# Side-chain edits in a minibinder against a cyanobacterial translation initiation factor

An arginine in a glycine-rich loop marks one edge of the binding site on this translation initiation factor from Cyanophyceae. The site continues across strands and a second loop to a lysine-bearing helix. All structures and binding effects described here are computed, not measured.

Target sequence: MTKNRVVYREFGAPDEDDQTQNEVELPPHQQNVRIQVTRRGRGGKTVTEVTGFQTTTEVLAKLTKQLKNQCGAGGTAKEQAIEIQGDCSQKILQFLVGLGYKAKISGK

Starting binder, 82 residues: SRELKKEMLKEEVEEFVEYVKKGDLDKAQGHLDSAIDYIEDLLGVKGEVDKLLQSMMKEVEKDPSKAEKLIKVLKAFEKLAQ

Predicted complex (target, then binder):
Amino acid sequence: MTKNRVVYREFGAPDEDDQTQNEVELPPHQQNVRIQVTRRGRGGKTVTEVTGFQTTTEVLAKLTKQLKNQCGAGGTAKEQAIEIQGDCSQKILQFLVGLGYKAKISGK
Amino acid sequence: SRELKKEMLKEEVEEFVEYVKKGDLDKAQGHLDSAIDYIEDLLGVKGEVDKLLQSMMKEVEKDPSKAEKLIKVLKAFEKLAQ
């Protein structure tokens, strides 16, 4: 219960106004996380994009801080994604696998 | 959420200032880039803040005495993004 709230939804309710991205949190081993080094950073700079999270905004912010520390780099938390400045794909992979995420490097 | 983005921006600005004062301009650059990401997202602009702050960072690389001005301008953008 991420907001101290018991949510009951009757079967047959077609629209859900209560959903937010912050309400979803799957265990790490159920999250298929992709790590991709790209040149889509500012001015064509190299960034490491980490996508495929299914977790809360607060957990994502915490992960962003952890990845920044692992990489010694700046980082940005985005919508179910983290962007780390530079190429840090291997350290990110090892860190996330160590936390139980199903992480893969893609787009080599 | 905007509140978490503002918190993360504050951290990137603090780390930028720390590395500039240590003289580690490579690490400072990375934190500047991430701070600009947050500022432009929060303000709804594309590239205007980036162009200005990157130009100032290049001047700091040539003349470290200009770091204080860059720090002040960066903090002004952080405040504007509140």
């Amino acid at each position: 219960m991420t907001k101290n709230r018991v949510v009951y939804r009757e079967f047959g309710a077609p629209d859900e106004d209560d959903q937010t991205q912050n309400e979803v949190e799957l265990p790490p081993h159920q999250q298929n996380v992709r790590i991709q080094v790209t040149r889509r950073g500012r001015g064509g700079k190299t960034v490491t994009e980490v996508t495929g999270f299914q977790t809360t905004t607060e957990v994502l912010a915490k992960l962003t801080k952890q990845l920044k520390n692992q990489c010694g780099a700046g980082g940005t938390a985005k919508e179910q994604a983290i962007e780390i400045q530079g190429d840090c794909s291997q350290k990110i992979l090892q860190f996330l696998v160590g936390l139980g995420y199903k992480a893969k490097i893609s787009g080599k | 959420s905007r509140e978490l983005k503002k918190e993360m921006l504050k951290e990137e600005v603090e780390e930028f200032v720390e590395y500039v004062k240590k003289g580690d301009l490579d690490k400072a650059q990375g934190h500047l880039d991430s701070a600009i990401d947050y500022i432009e997202d929060l303000l709804g602009v594309k590239g205007e803040v980036d162009k200005l702050l990157q130009s100032m960072m290049k001047e700091v690389e040539k003349d470290p005495s200009k770091a204080e001005k860059l720090i002040k301008v960066l903090k002004a953008f952080e405040k504007l993004a509140q």

Each design is made from, and compared with, the parent, meaning the best design so far.

## 1. E11W and Q29D

Glu11 in binder helix 1 forms a salt bridge with target Lys65, while Gln29 in helix 2 only grazes target Lys45. Editing both sharply decreases predicted affinity, and no reliable pose emerges. Losing the salt bridge is a plausible cause, although the edits are not separated.

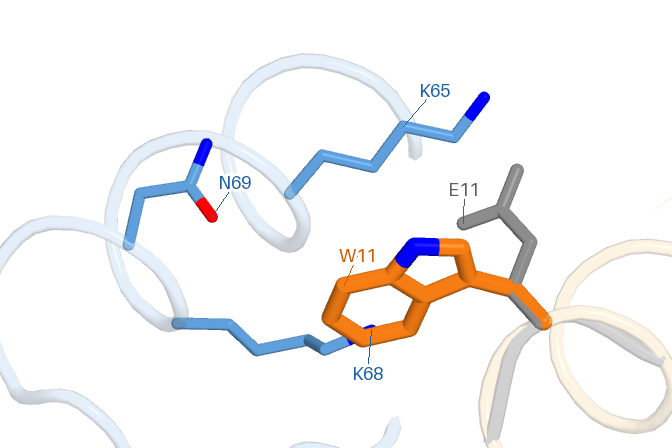
E11W near target Lys65 and Lys68, with the old side chain gray, the new one orange and target residues blue. Each close-up shows one of several predicted models, with close polar atoms joined by dashes; a bond that most other predictions lack is treated as absent in the text.

## 2. M8Y

Binder Met8 rests against Ala61, Thr64 and Lys65 of the target helix. Tyrosine is predicted to be highly damaging, leaving the placement uncertain. A rigid ring probably cannot fit where flexible methionine does.

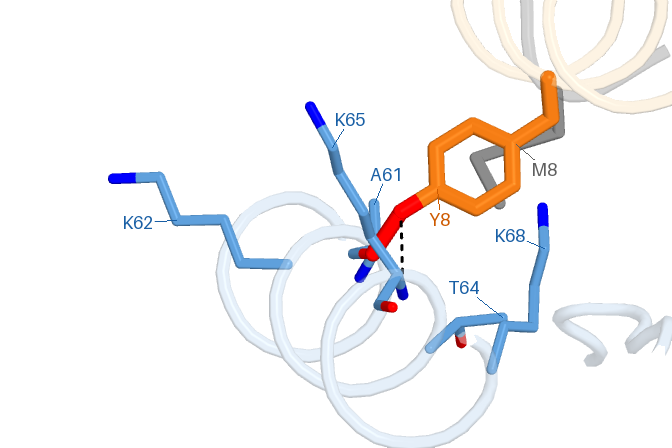
M8Y beside target Ala61, Thr64 and Lys65.

## 3. L4Y

One turn earlier, binder Leu4 contacts target Thr57 and Glu58. The tyrosine design underperforms in silico and has no dependable pose. This end of the helix may suit a smaller, aliphatic side chain.

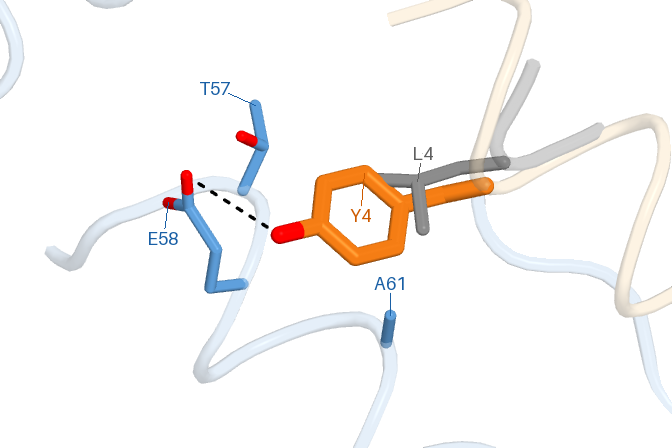
L4Y beside target Thr57, Glu58 and Ala61.

## 4. D33L

Asp33 in binder helix 2 pairs with target Lys45 and touches Gln85. Leucine is predicted to be tolerated, with essentially no change, and the parent is retained. Leu33 packs against target Arg42 and Gln85 and makes a backbone hydrogen bond to Arg42. These contacts may offset the loss of the Lys45 salt bridge and of nearby interactions, including that of binder Glu40 with Arg42.

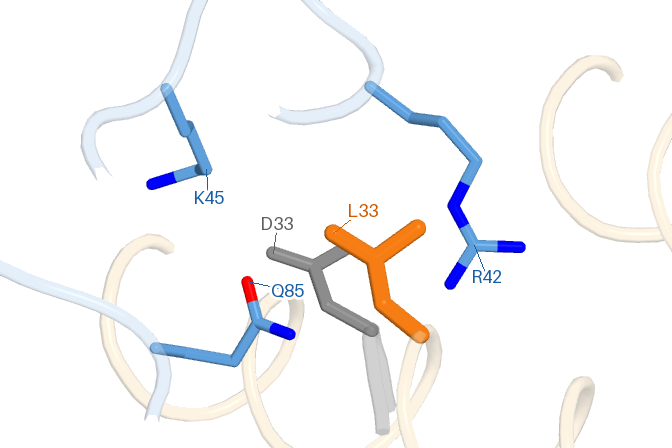
D33L among target Arg42, Lys45 and Gln85.

## 5. S34A

Binder Ser34 lies on target Gly74 and Gly75, hydrogen bonding to the Gly75 backbone and to Gln85. Alanine is expected to help, and this design becomes the parent. Ala34 keeps the glycine packing without those bonds, and binder Asp37 loses its bond to target Thr76. Alanine's helix preference and lower desolvation cost may outweigh the losses.

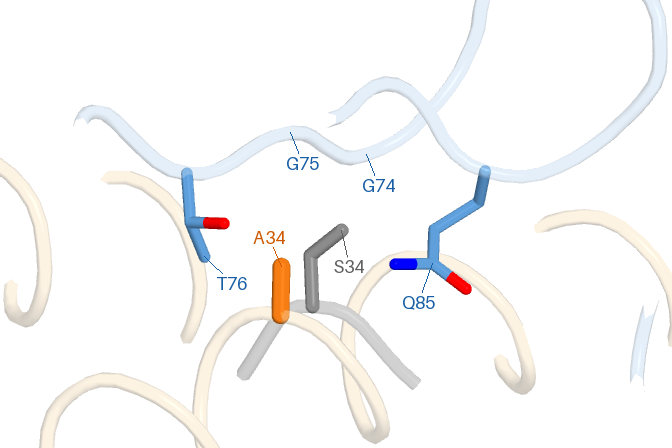
S34A against target Gly74, Gly75 and Gln85.

## 6. G30S

Gly30 of the binder makes little contact with target Gly74 and Gln85. With serine, predicted affinity increases greatly, and the edit is carried forward. Ser30 hydrogen bonds to the Gly74 backbone. Glycine leaves its main chain accessible, so a short polar partner plausibly anchors the binder here.

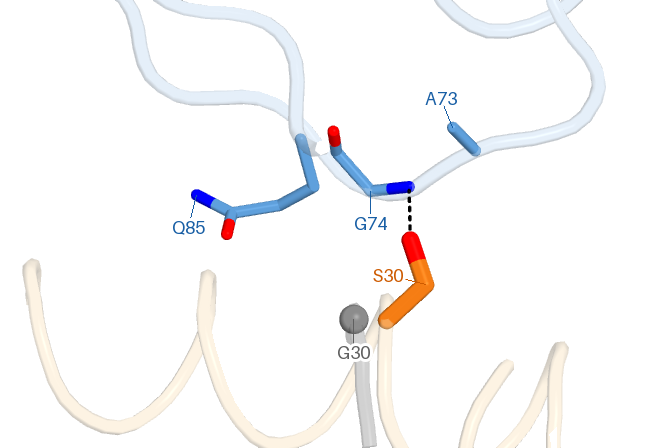
G30S near target Ala73, Gly74 and Gln85.

## 7. Q29S and A34L

Binder Gln29 is marginal to the interface, whereas Ala34 sits directly on target Gly74 and Gly75. The pair of edits is predicted to destabilize the complex severely, and no convincing pose remains. Crowding by leucine is the likelier explanation, since the glycines offer no pocket, but Q29S may contribute.

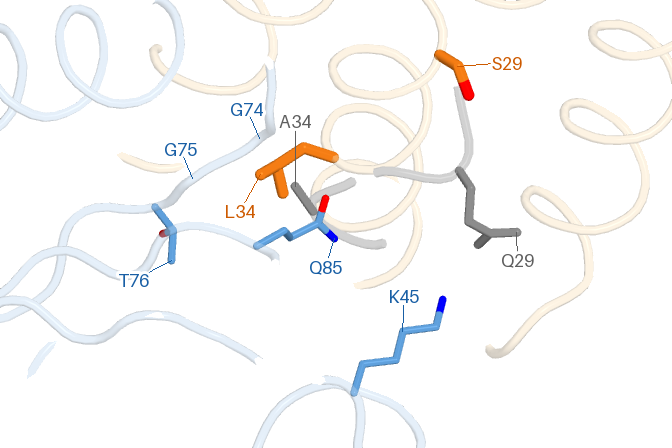
A34L and Q29S with target Lys45, Gly74 and Gly75.

## 8. E12K

Binder Glu12 forms a salt bridge with target Lys68 and a hydrogen bond to the Gly75 backbone. Reversing its charge is expected to hurt badly. The pose becomes uncertain, consistent with replacing attraction to Lys68 with repulsion.

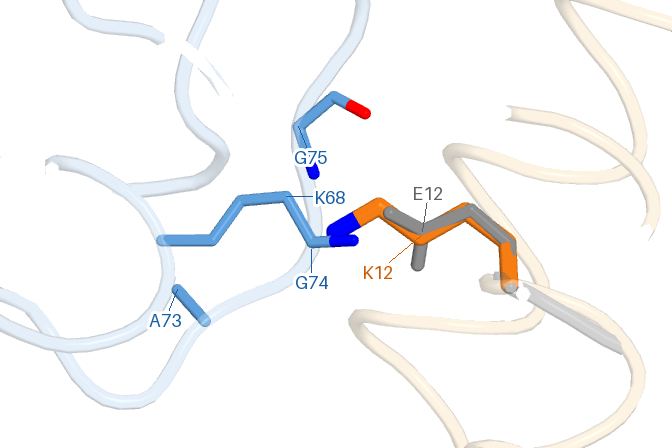
E12K near target Lys68 and Gly75.

## 9. L4I and D37P

In the parent, Leu4 touches target Thr57. Binder Asp37 pairs with target Arg42 and contacts Thr76, but lies near the like-charged Glu83. The edited design outperforms the parent in silico and replaces it.

Ile4 reaches both Thr57 and Glu58, while Pro37 keeps the Thr76 contact and gives up the salt bridge. New hydrogen bonds join binder Lys27 to the target Gly72 backbone, and the binder Ala34 backbone to Thr76. Relief of repulsion or a small helix adjustment could be responsible, although proline usually disrupts helices and neither edit is isolated.

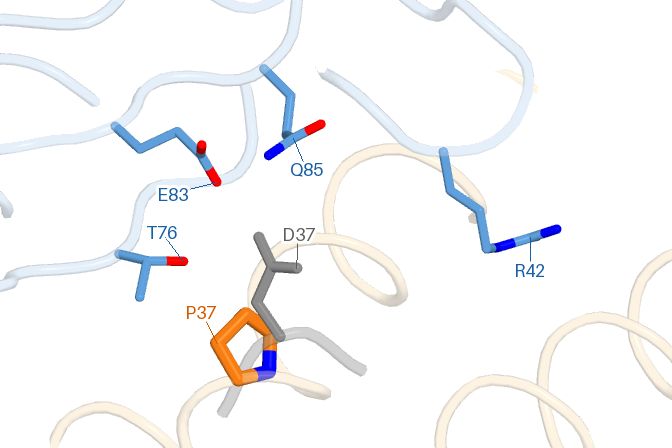
D37P among target Arg42, Thr76 and Glu83.

## 10. E12S and Y38R

Binder Glu12 pairs with target Lys68, while binder Tyr38 lies against Thr76 and hydrogen bonds to the Ala77 backbone. Predicted affinity decreases steeply, with no trustworthy pose. Removing an acid and adding a base probably suits this lysine-rich surface poorly, and the ring's packing may also be missed.

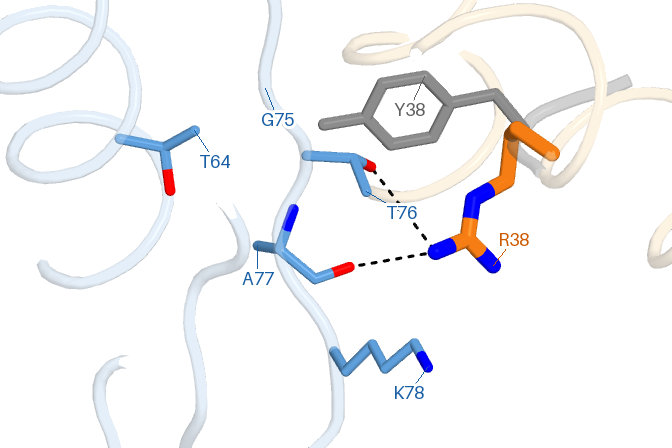
Y38R beside target Thr76, Ala77 and Lys78.

## 11. E12R

Arginine replaces the binder glutamate that engages target Lys68 and Gly75. The edit is predicted to be very damaging, and the binder finds no settled position. As with lysine, a positive charge facing Lys68 is the likely problem.

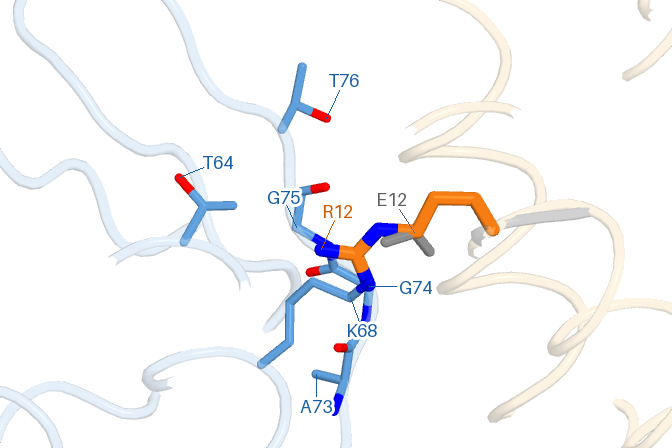
E12R near target Lys68, Gly74 and Gly75.

## 12. E12M and A34T

These edits replace the binder's Lys68 partner and the alanine that contacts target Gly74, Gly75 and Thr76. The design underperforms by a wide margin in silico and lacks a reliable pose. Methionine cannot form a salt bridge, and branched threonine may crowd the glycines; either could account for the result.

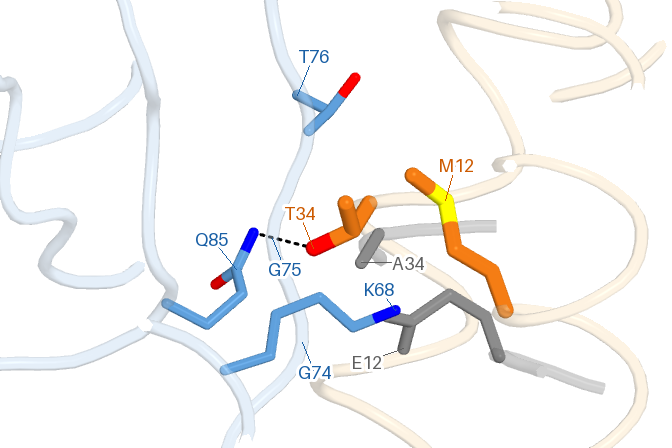
A34T and E12M with target Lys68, Gly74 and Gly75.

## 13. K27M and Y38K

Binder Lys27 and Tyr38 hydrogen bond to the target backbone at Gly72 and Ala77, respectively. Replacing both is predicted to destabilize the complex strongly, leaving its geometry unresolved. The loss of these backbone anchors may explain it, but their separate contributions are unknown.

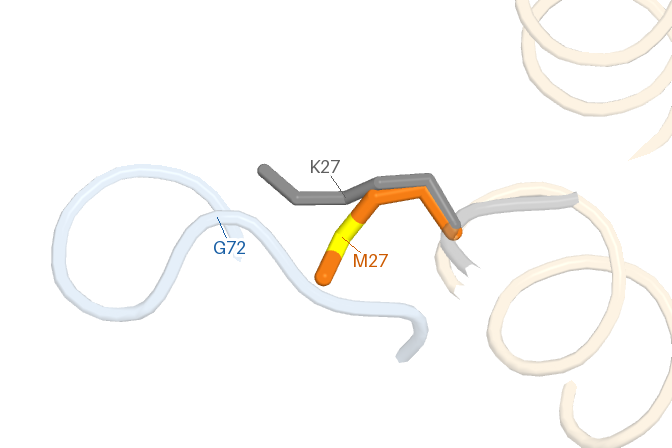
K27M near target Gly72.

## 14. D33Y and E61K

Binder Asp33 contacts target Lys45 and Gln85, whereas Glu61 in binder helix 3 has no consistent partner. The combination is predicted to be advantageous and becomes the parent.

Tyr33 packs against target Arg42, an arrangement that suits an aromatic ring and a guanidinium group. Binder Ser30 gains contact with target Gln85 and binder Gln54 bonds to the Gly43 backbone, while binder Glu12 loses its Gly75 bond. Binder Lys61 sits near the like-charged target Lys45, which offers no obvious benefit. The new packing may drive the gain, but neither edit is tested alone.

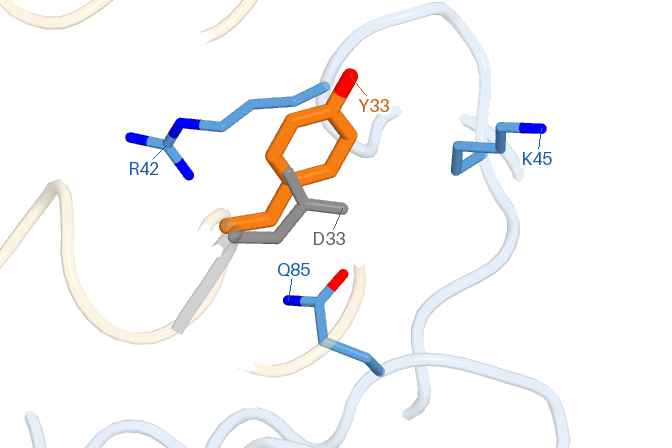
D33Y among target Arg42, Lys45 and Gln85.

## 15. E11M and E12R

Binder Glu11 now bridges to target Lys65 and Lys68, and Glu12 to Lys68. Replacing both is expected to hurt severely, and no credible pose results. This agrees with E12R alone and reveals little about Met11.

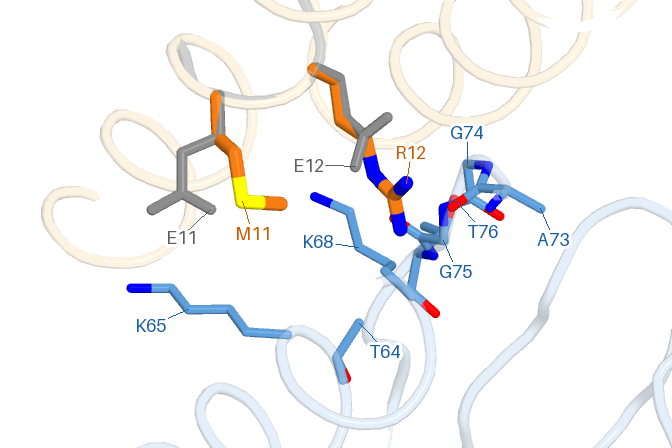
E12R and E11M near target Lys65 and Lys68.

## 16. A34N

Binder Ala34 contacts target Gly74, Gly75 and Thr76. Asparagine causes a large decrease in predicted affinity. The binder adopts a different pose, with Asn34 against target Lys104 and Ile105 and bonded to the Ile105 backbone. This single edit supports the inference that the original site has little room beyond alanine or serine.

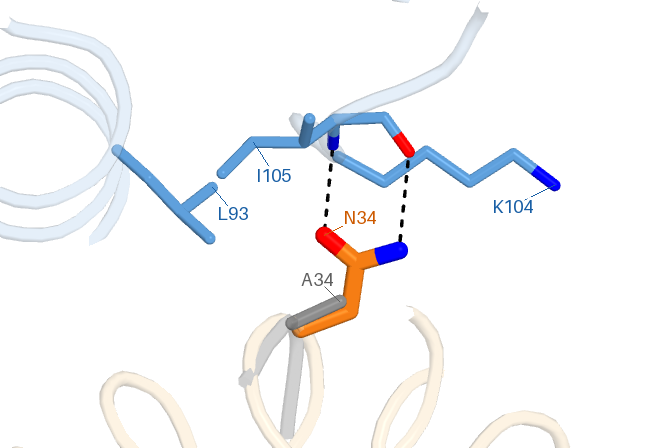
A34N with target Leu93, Lys104 and Ile105.

## 17. I4Y and S30A

Binder Ile4 touches target Thr57 and Glu58, while Ser30 bonds to the Gly74 backbone and contacts Gln85. The design markedly underperforms in silico. Tyr4 lies against target Thr57 and Ala61, and Ala30 keeps only the Gln85 contact. Binder Met8 loses its packing with target Ala61 and Ala77, and Glu12 its packing with Lys68. Both a displaced helix 1 and the missing hydroxyl may contribute.

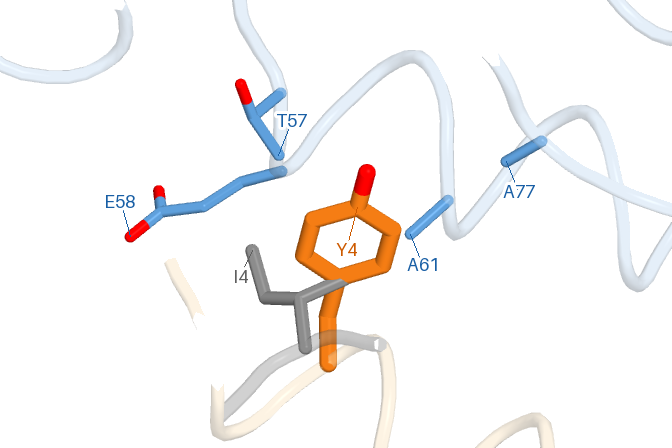
I4Y beside target Thr57, Glu58 and Ala61.

## The best design and what the target favors

Design 14 is the best overall, carrying L4I, G30S, D33Y, S34A, D37P and E61K. Its interface is modelled with confidence, and its predicted affinity is far above that of the start.

Final sequence: SREIKKEMLKEEVEEFVEYVKKGDLDKAQSHLYAAIPYIEDLLGVKGEVDKLLQSMMKEVKKDPSKAEKLIKVLKAFEKLAQ

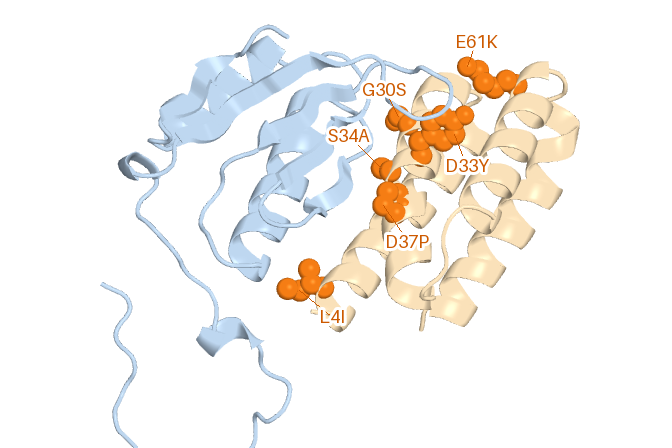
The final complex, with the target pale blue, the binder pale orange and side chains that differ from the start as orange spheres.

Along the target helix, the predictions favor aliphatic or flexible side chains at binder positions 4 and 8, and glutamates at 11 and 12 facing Lys65 and Lys68. The evidence for an acid is strongest at 12. Over target Gly74 and Gly75, they favor serine at binder position 30 to bond with the backbone, and alanine at 34 for a close fit.

With less certainty, because these positions are supported only by paired edits, the predictions favor binder Tyr33 and Pro37 against target Arg42, and keeping binder Lys27 and Tyr38. They argue against tyrosine at binder positions 4 or 8, positive charge at 12, and anything larger than serine at 34.